Client: The target is an HTH tetR-type domain-containing protein from Actinomycetes.

Target sequence: MRQNPARRTALLDAAIEVLARDGSRGLTLRAIDKEAGVPTGTATNYFANRDELLAQVMRRTRERLTPDPEALAATMTQAPSHALAGELMRQLLDRQRADRSSNLAMLELRLEATRRPDLYAELSGFLAAEHRELVDYHVAAGLPGDRTGVALLYFAMFGLVVDSLTMPAIVEGYDTDALIQELVEHVLDS

Starting minibinder: SFKEEAKEAIKWLEKNEPDSFMYKLYKAMFEYYKKLKKEGETEKEKITKNEMERYLKLIKKKMQ

In silico complex, binder last:
Amino acid sequence: MRQNPARRTALLDAAIEVLARDGSRGLTLRAIDKEAGVPTGTATNYFANRDELLAQVMRRTRERLTPDPEALAATMTQAPSHALAGELMRQLLDRQRADRSSNLAMLELRLEATRRPDLYAELSGFLAAEHRELVDYHVAAGLPGDRTGVALLYFAMFGLVVDSLTMPAIVEGYDTDALIQELVEHVLDS
Amino acid sequence: SFKEEAKEAIKWLEKNEPDSFMYKLYKAMFEYYKKLKKEGETEKEKITKNEMERYLKLIKKKMQ
Repeated sequence: MRQNPARRTALLDAAIEVLARDGSRGLTLRAIDKEAGVPTGTATNYFANRDELLAQVMRRTRERLTPDPEALAATMTQAPSHALAGELMRQLLDRQRADRSSNLAMLELRLEATRRPDLYAELSGFLAAEHRELVDYHVAAGLPGDRTGVALLYFAMFGLVVDSLTMPAIVEGYDTDALIQELVEHVLDS
Repeated sequence: SFKEEAKEAIKWLEKNEPDSFMYKLYKAMFEYYKKLKKEGETEKEKITKNEMERYLKLIKKKMQ
């Protein structure tokens, strides 16, 4: 049985939509096939078990939420500053808003992992490594802030993203661009 | 020279970490640097080069 990279991506994107719409309860191989518009039984060829499916879905959500390298390189054509850090965080929020499904799927997957030890070990290791890389890249770019301040920034941004996508009424009364800039200035010392 | 070091780092990343975001970003930065140089954007070229040199330090640690 042969696996096609483009077909795998389409099935994973379908899984993201099913998770975002119907939650973890709704995520079945049949639901994935239906959402992807492929014959029943197709997804069975790509995923050996639920833990593997969920792990691949999480990696795919991460890929969908990764900034375009060319756009990021263009944004980085500025002297490092609190203003540049704020712009990067605003772009981060905009990316999350543009892909609500990936974020909702990520929340569902995080909860599933707390109840699945093998999935948790893989996902926590992956996410912890990515967190360390984000902090490393921030510091390496010469942006303000020590490693603790940068970690606090990303933790706070996660909370803002979650409320923006799940409980927007909480955020509607704020100027989020101004909030982000104030956050950056409060947690990034230099 | 800077261009030679950047090309060496990109080749190393391509061989050793082809799927990493650092590889994709550093390659994009190098292409953008060359574009800025060709367009005469001297100040932006200098800023981009400085950022690439900062990331080069991180990449060189991996190359050891």

Consultant: All structures and effects on binding described here are computed predictions, not laboratory measurements.

Client: What does the binder swap M22A do?

Consultant: M22, on the binder's second helix, rests against target Y137. The design underperforms in silico. Alanine only grazes target E133 and Y137, so it is probably too short to cover the aromatic ring. The parent sequence keeps methionine.

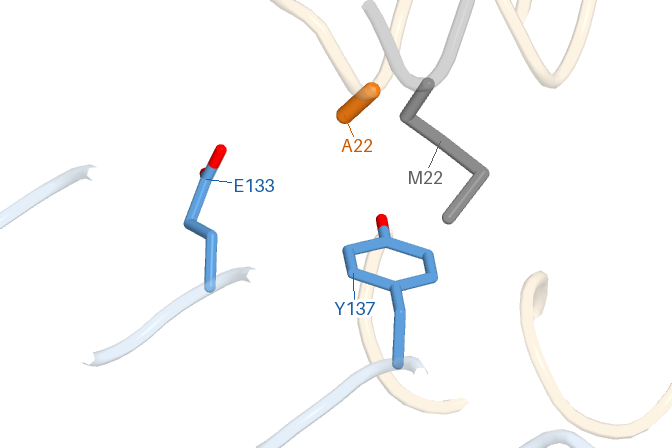
M22A beside target E133 and Y137, with the old side chain gray, the new one orange and target residues blue. The close-ups each come from a single predicted structure, whose polar contacts are dashed; the description keeps to bonds found in a majority of the models.

Client: And L25V, on the same helix?

Consultant: L25 lies against target L72 and A73. This design ranks worse, so leucine stays. Valine touches target P69 and L72 but gives up A73, suggesting that its shorter, branched shape fits this nonpolar patch less well.

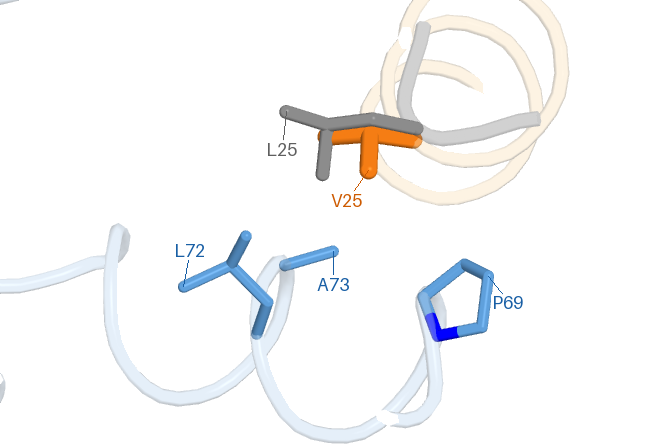
L25V with target P69, L72 and A73.

Client: How about L36K?

Consultant: L36 only brushes target T77. The swap is predicted to be advantageous and enters the parent sequence. Lysine makes no lasting target contact. Elsewhere, binder I47 and R54 gain target A79 and A140 respectively, while binder Y32 loses target A74. A charged side chain may suit this peripheral spot, though the contacts offer no clear explanation.

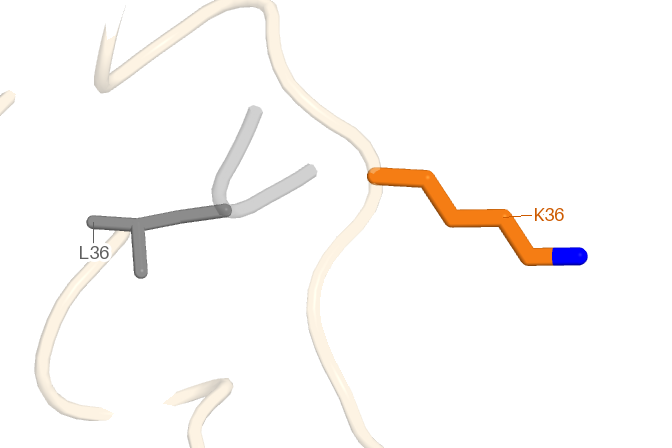
L36K, with the old binder overlaid on the new pose and no target residue near enough to draw.

Client: What happens with M22K?

Consultant: It replaces the methionine lying on target Y137, and it is predicted to be damaging, so M22 remains. Lysine still touches the ring and adds a salt bridge to target E133. That pairing apparently fails to repay the cost of bringing a charge into a nonpolar contact.

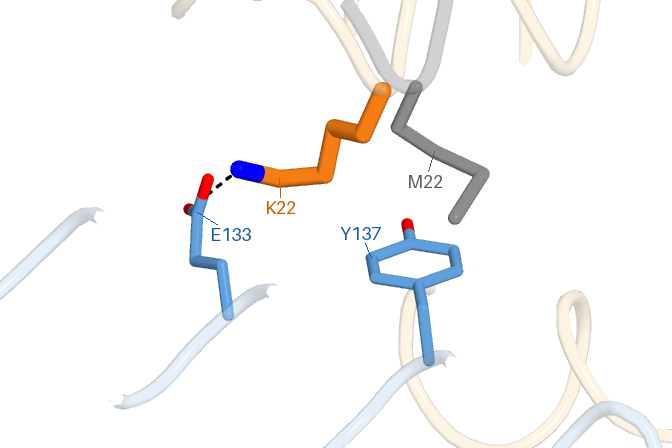
M22K near target E133 and Y137.

Client: What about Y55S, on the third helix?

Consultant: Y55 contacts target M76, Y137, A140 and A141, and hydrogen bonds to the backbone of Y137. The design ranks far worse and is set aside. Serine scarcely reaches target Y137 and A140. Removing the ring likely leaves a hollow in the interface, and the hydrogen bond goes with it.

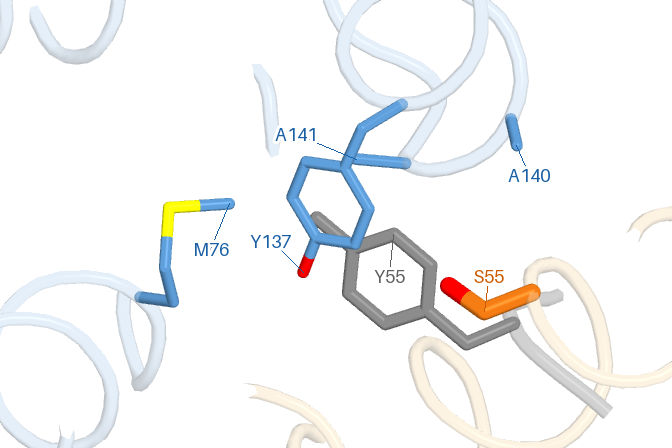
Y55S among target M76, Y137, A140 and A141.

Client: How does L25E fare?

Consultant: This removes the leucine covering target L72 and A73. It underperforms by a wide margin in silico, and L25 is retained. No reliable bound arrangement emerges, so the new contacts are unknown. Plausibly, glutamate would have to shed water against a surface with nothing to balance its charge.

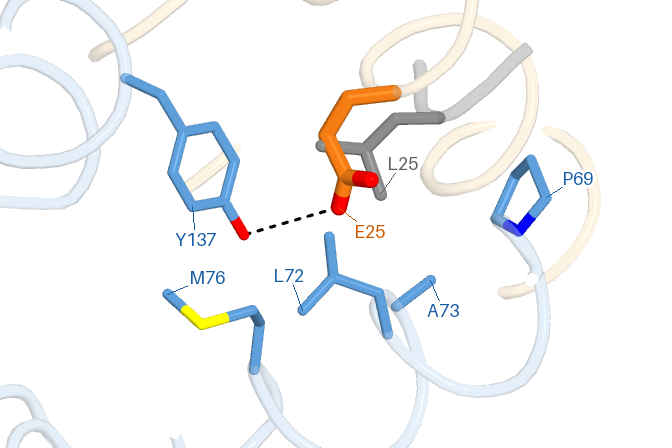
L25E with target P69, L72, A73, M76 and Y137.

Client: And E51Y?

Consultant: E51, on the third helix, touches target A141. The design outperforms the parent sequence in silico and replaces it. Tyrosine spreads across target M76, Q78, P80 and A141 and hydrogen bonds to the backbone of Q78, while binder M29 also gains target M76. The ring seems to bridge the target's loop and neighboring helix, with a polar tip suited to exposed backbone.

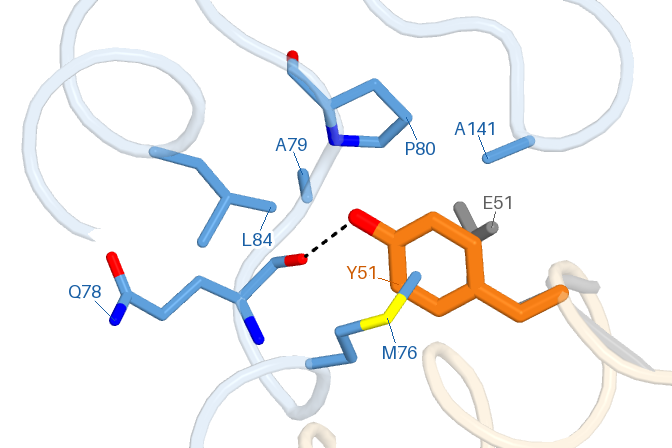
E51Y among target M76, Q78, A79, P80, L84 and A141.

Client: What does M22V do?

Consultant: The contact at stake is methionine's with target Y137. The swap is predicted to be tolerated, ranking about level, and is not adopted. Valine meets target E133 and Y137, probably supplying enough nonpolar surface where alanine does not. Binder Y55 loses its hydrogen bond and its contact with target M76 at no evident cost.

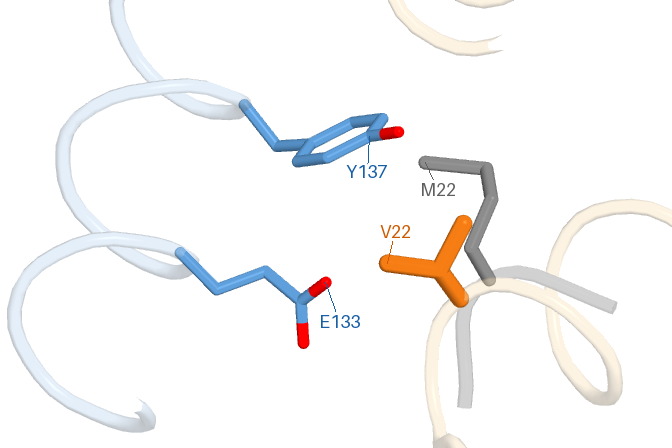
M22V next to target E133 and Y137.

Client: How about Y32L?

Consultant: Y32, on the second helix, leans on target T77 in the parent sequence. This design ranks better, and the swap is carried forward. Leucine settles against target A73 instead. A compact nonpolar side chain may fit over that small methyl group more comfortably than a bulky ring.

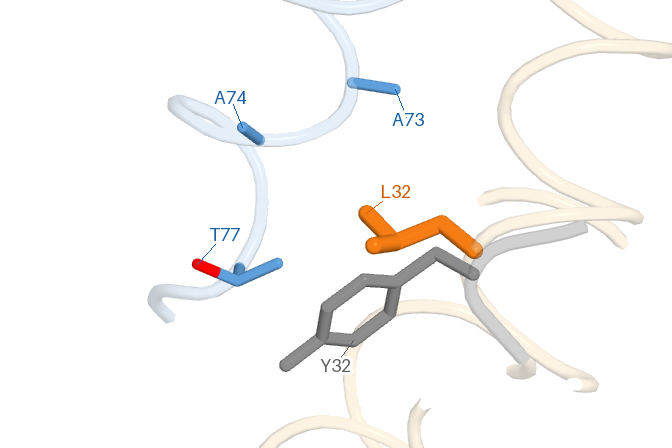
Y32L with target A73, A74 and T77.

Client: What happens with A28E?

Consultant: A28 sits against target P69 and E70. The ranking is essentially unchanged, so alanine stays. Glutamate keeps both contacts but brings its negative charge near that of E70. Perhaps water around the charged tips softens the repulsion.

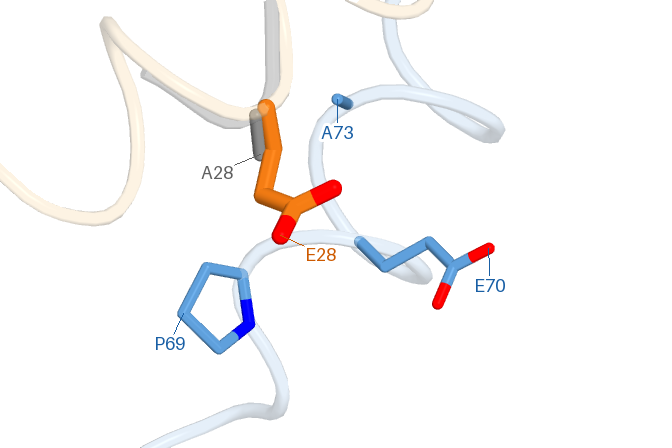
A28E beside target P69, E70 and A73.

Client: And L32G?

Consultant: L32 covers target A73. The swap is predicted to be damaging, so the parent sequence keeps leucine. Glycine holds no consistent contact with the target. The lost packing is a likely cause, and glycine's flexibility may also loosen the binder's helix.

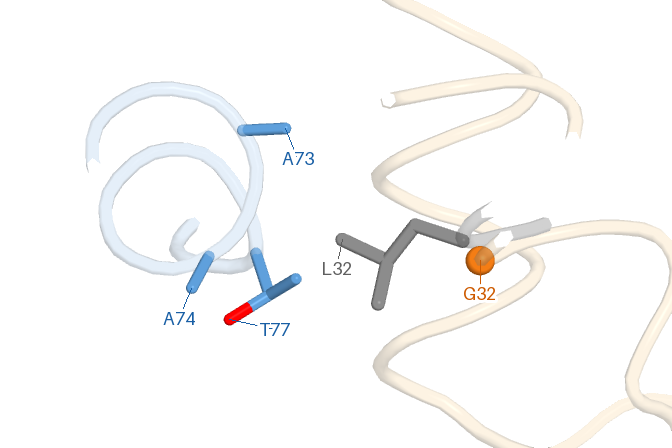
L32G near target A73, A74 and T77.

Client: How does M22L fare?

Consultant: Methionine's partner is still target Y137. The design ranks on a par with the parent sequence, which stands. Leucine makes the same contact and nothing else shifts, as might be expected from a nonpolar side chain of similar size.

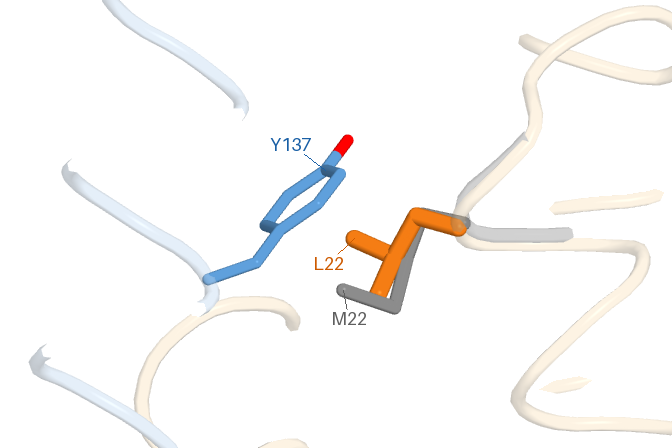
M22L with target Y137.

Client: What about M22I?

Consultant: Again the swap replaces the methionine against target Y137. It is predicted to be tolerated, without an advantage, and M22 is kept. Isoleucine maintains the contact, although binder Y55 loses its hydrogen bond. Taken together, the swaps at 22 suggest that uncharged bulk beyond alanine matters more than exact shape.

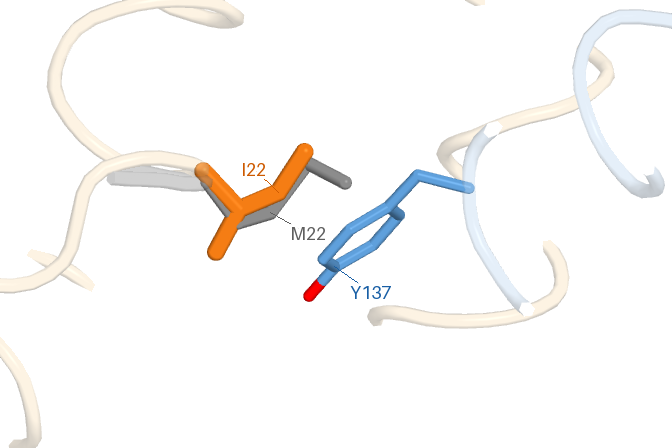
M22I with target Y137.

Client: What does T48Q do?

Consultant: T48, on the third helix, just skims target T77. The design underperforms in silico, so threonine remains. Glutamine forms a hydrogen bond to the backbone of target A73, and binder I47 gains target A79. These contacts do not explain the decline, but they show that an added hydrogen bond need not improve a design.

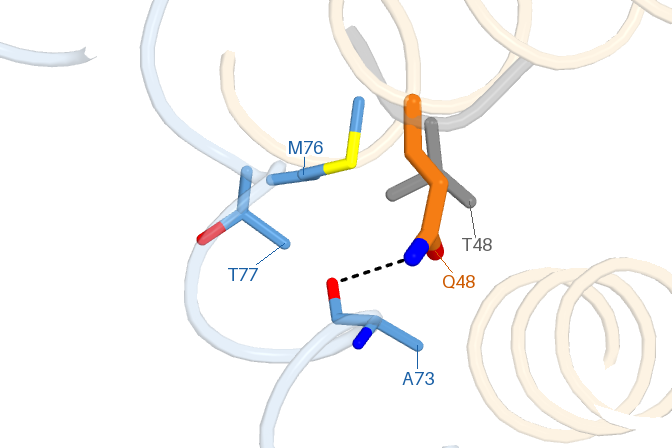
T48Q among target A73, M76 and T77.

Client: And K44E?

Consultant: K44, on the same helix, rests on target T77. The outcome is neutral in silico, and the parent sequence is unchanged. Glutamate touches the same threonine, which suggests that this contact depends little on the sign of the charge.

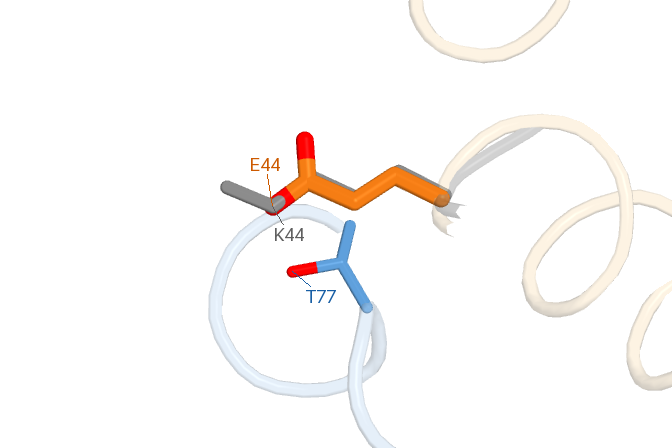
K44E beside target T77.

Client: Which design ranks best overall?

Consultant: The one carrying Y32L+L36K+E51Y. It ranks far better than the starting minibinder, and its interface is predicted with confidence.

Its sequence: SFKEEAKEAIKWLEKNEPDSFMYKLYKAMFELYKKKKKEGETEKEKITKNYMERYLKLIKKKMQ

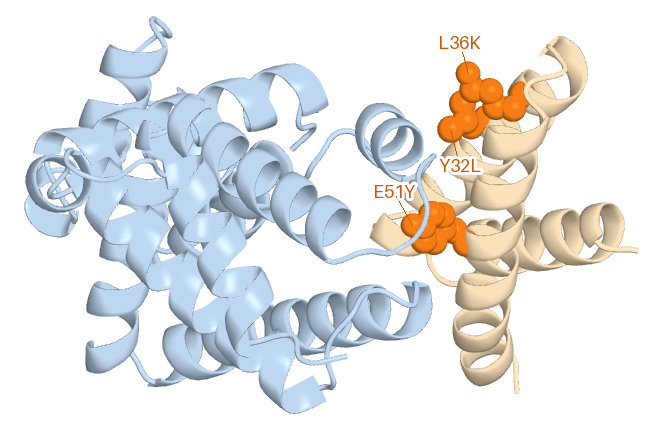
The whole final complex, with the target pale blue, the binder pale orange and the side chains that differ from the start as orange spheres.

Client: What does this target want from a binder?

Consultant: The predictions favor a largely nonpolar face built from two helices. On the binder's second helix, they favor leucine at 25 against target L72 and A73, leucine at 32 against target A73, and methionine, leucine, isoleucine or valine at 22 against target Y137. Binder F21 also lies across target T66, P67, P69 and L72, though no swap tests it.

On the third helix, they favor tyrosines at 51 and 55, whose rings share target M76 and A141 and whose hydroxyls can reach the target's backbone. At the binder's margins, lysine is preferred to leucine at 36, and glutamate is tolerated at 28 and 44.

The predictions argue most strongly against serine at binder position 55 and glutamate at 25. They also disfavor valine at 25, alanine or lysine at 22, glycine at 32 and glutamine at 48. Broadly, they reward well-fitted nonpolar packing, and a new salt bridge or hydrogen bond alone is no assurance of a better design.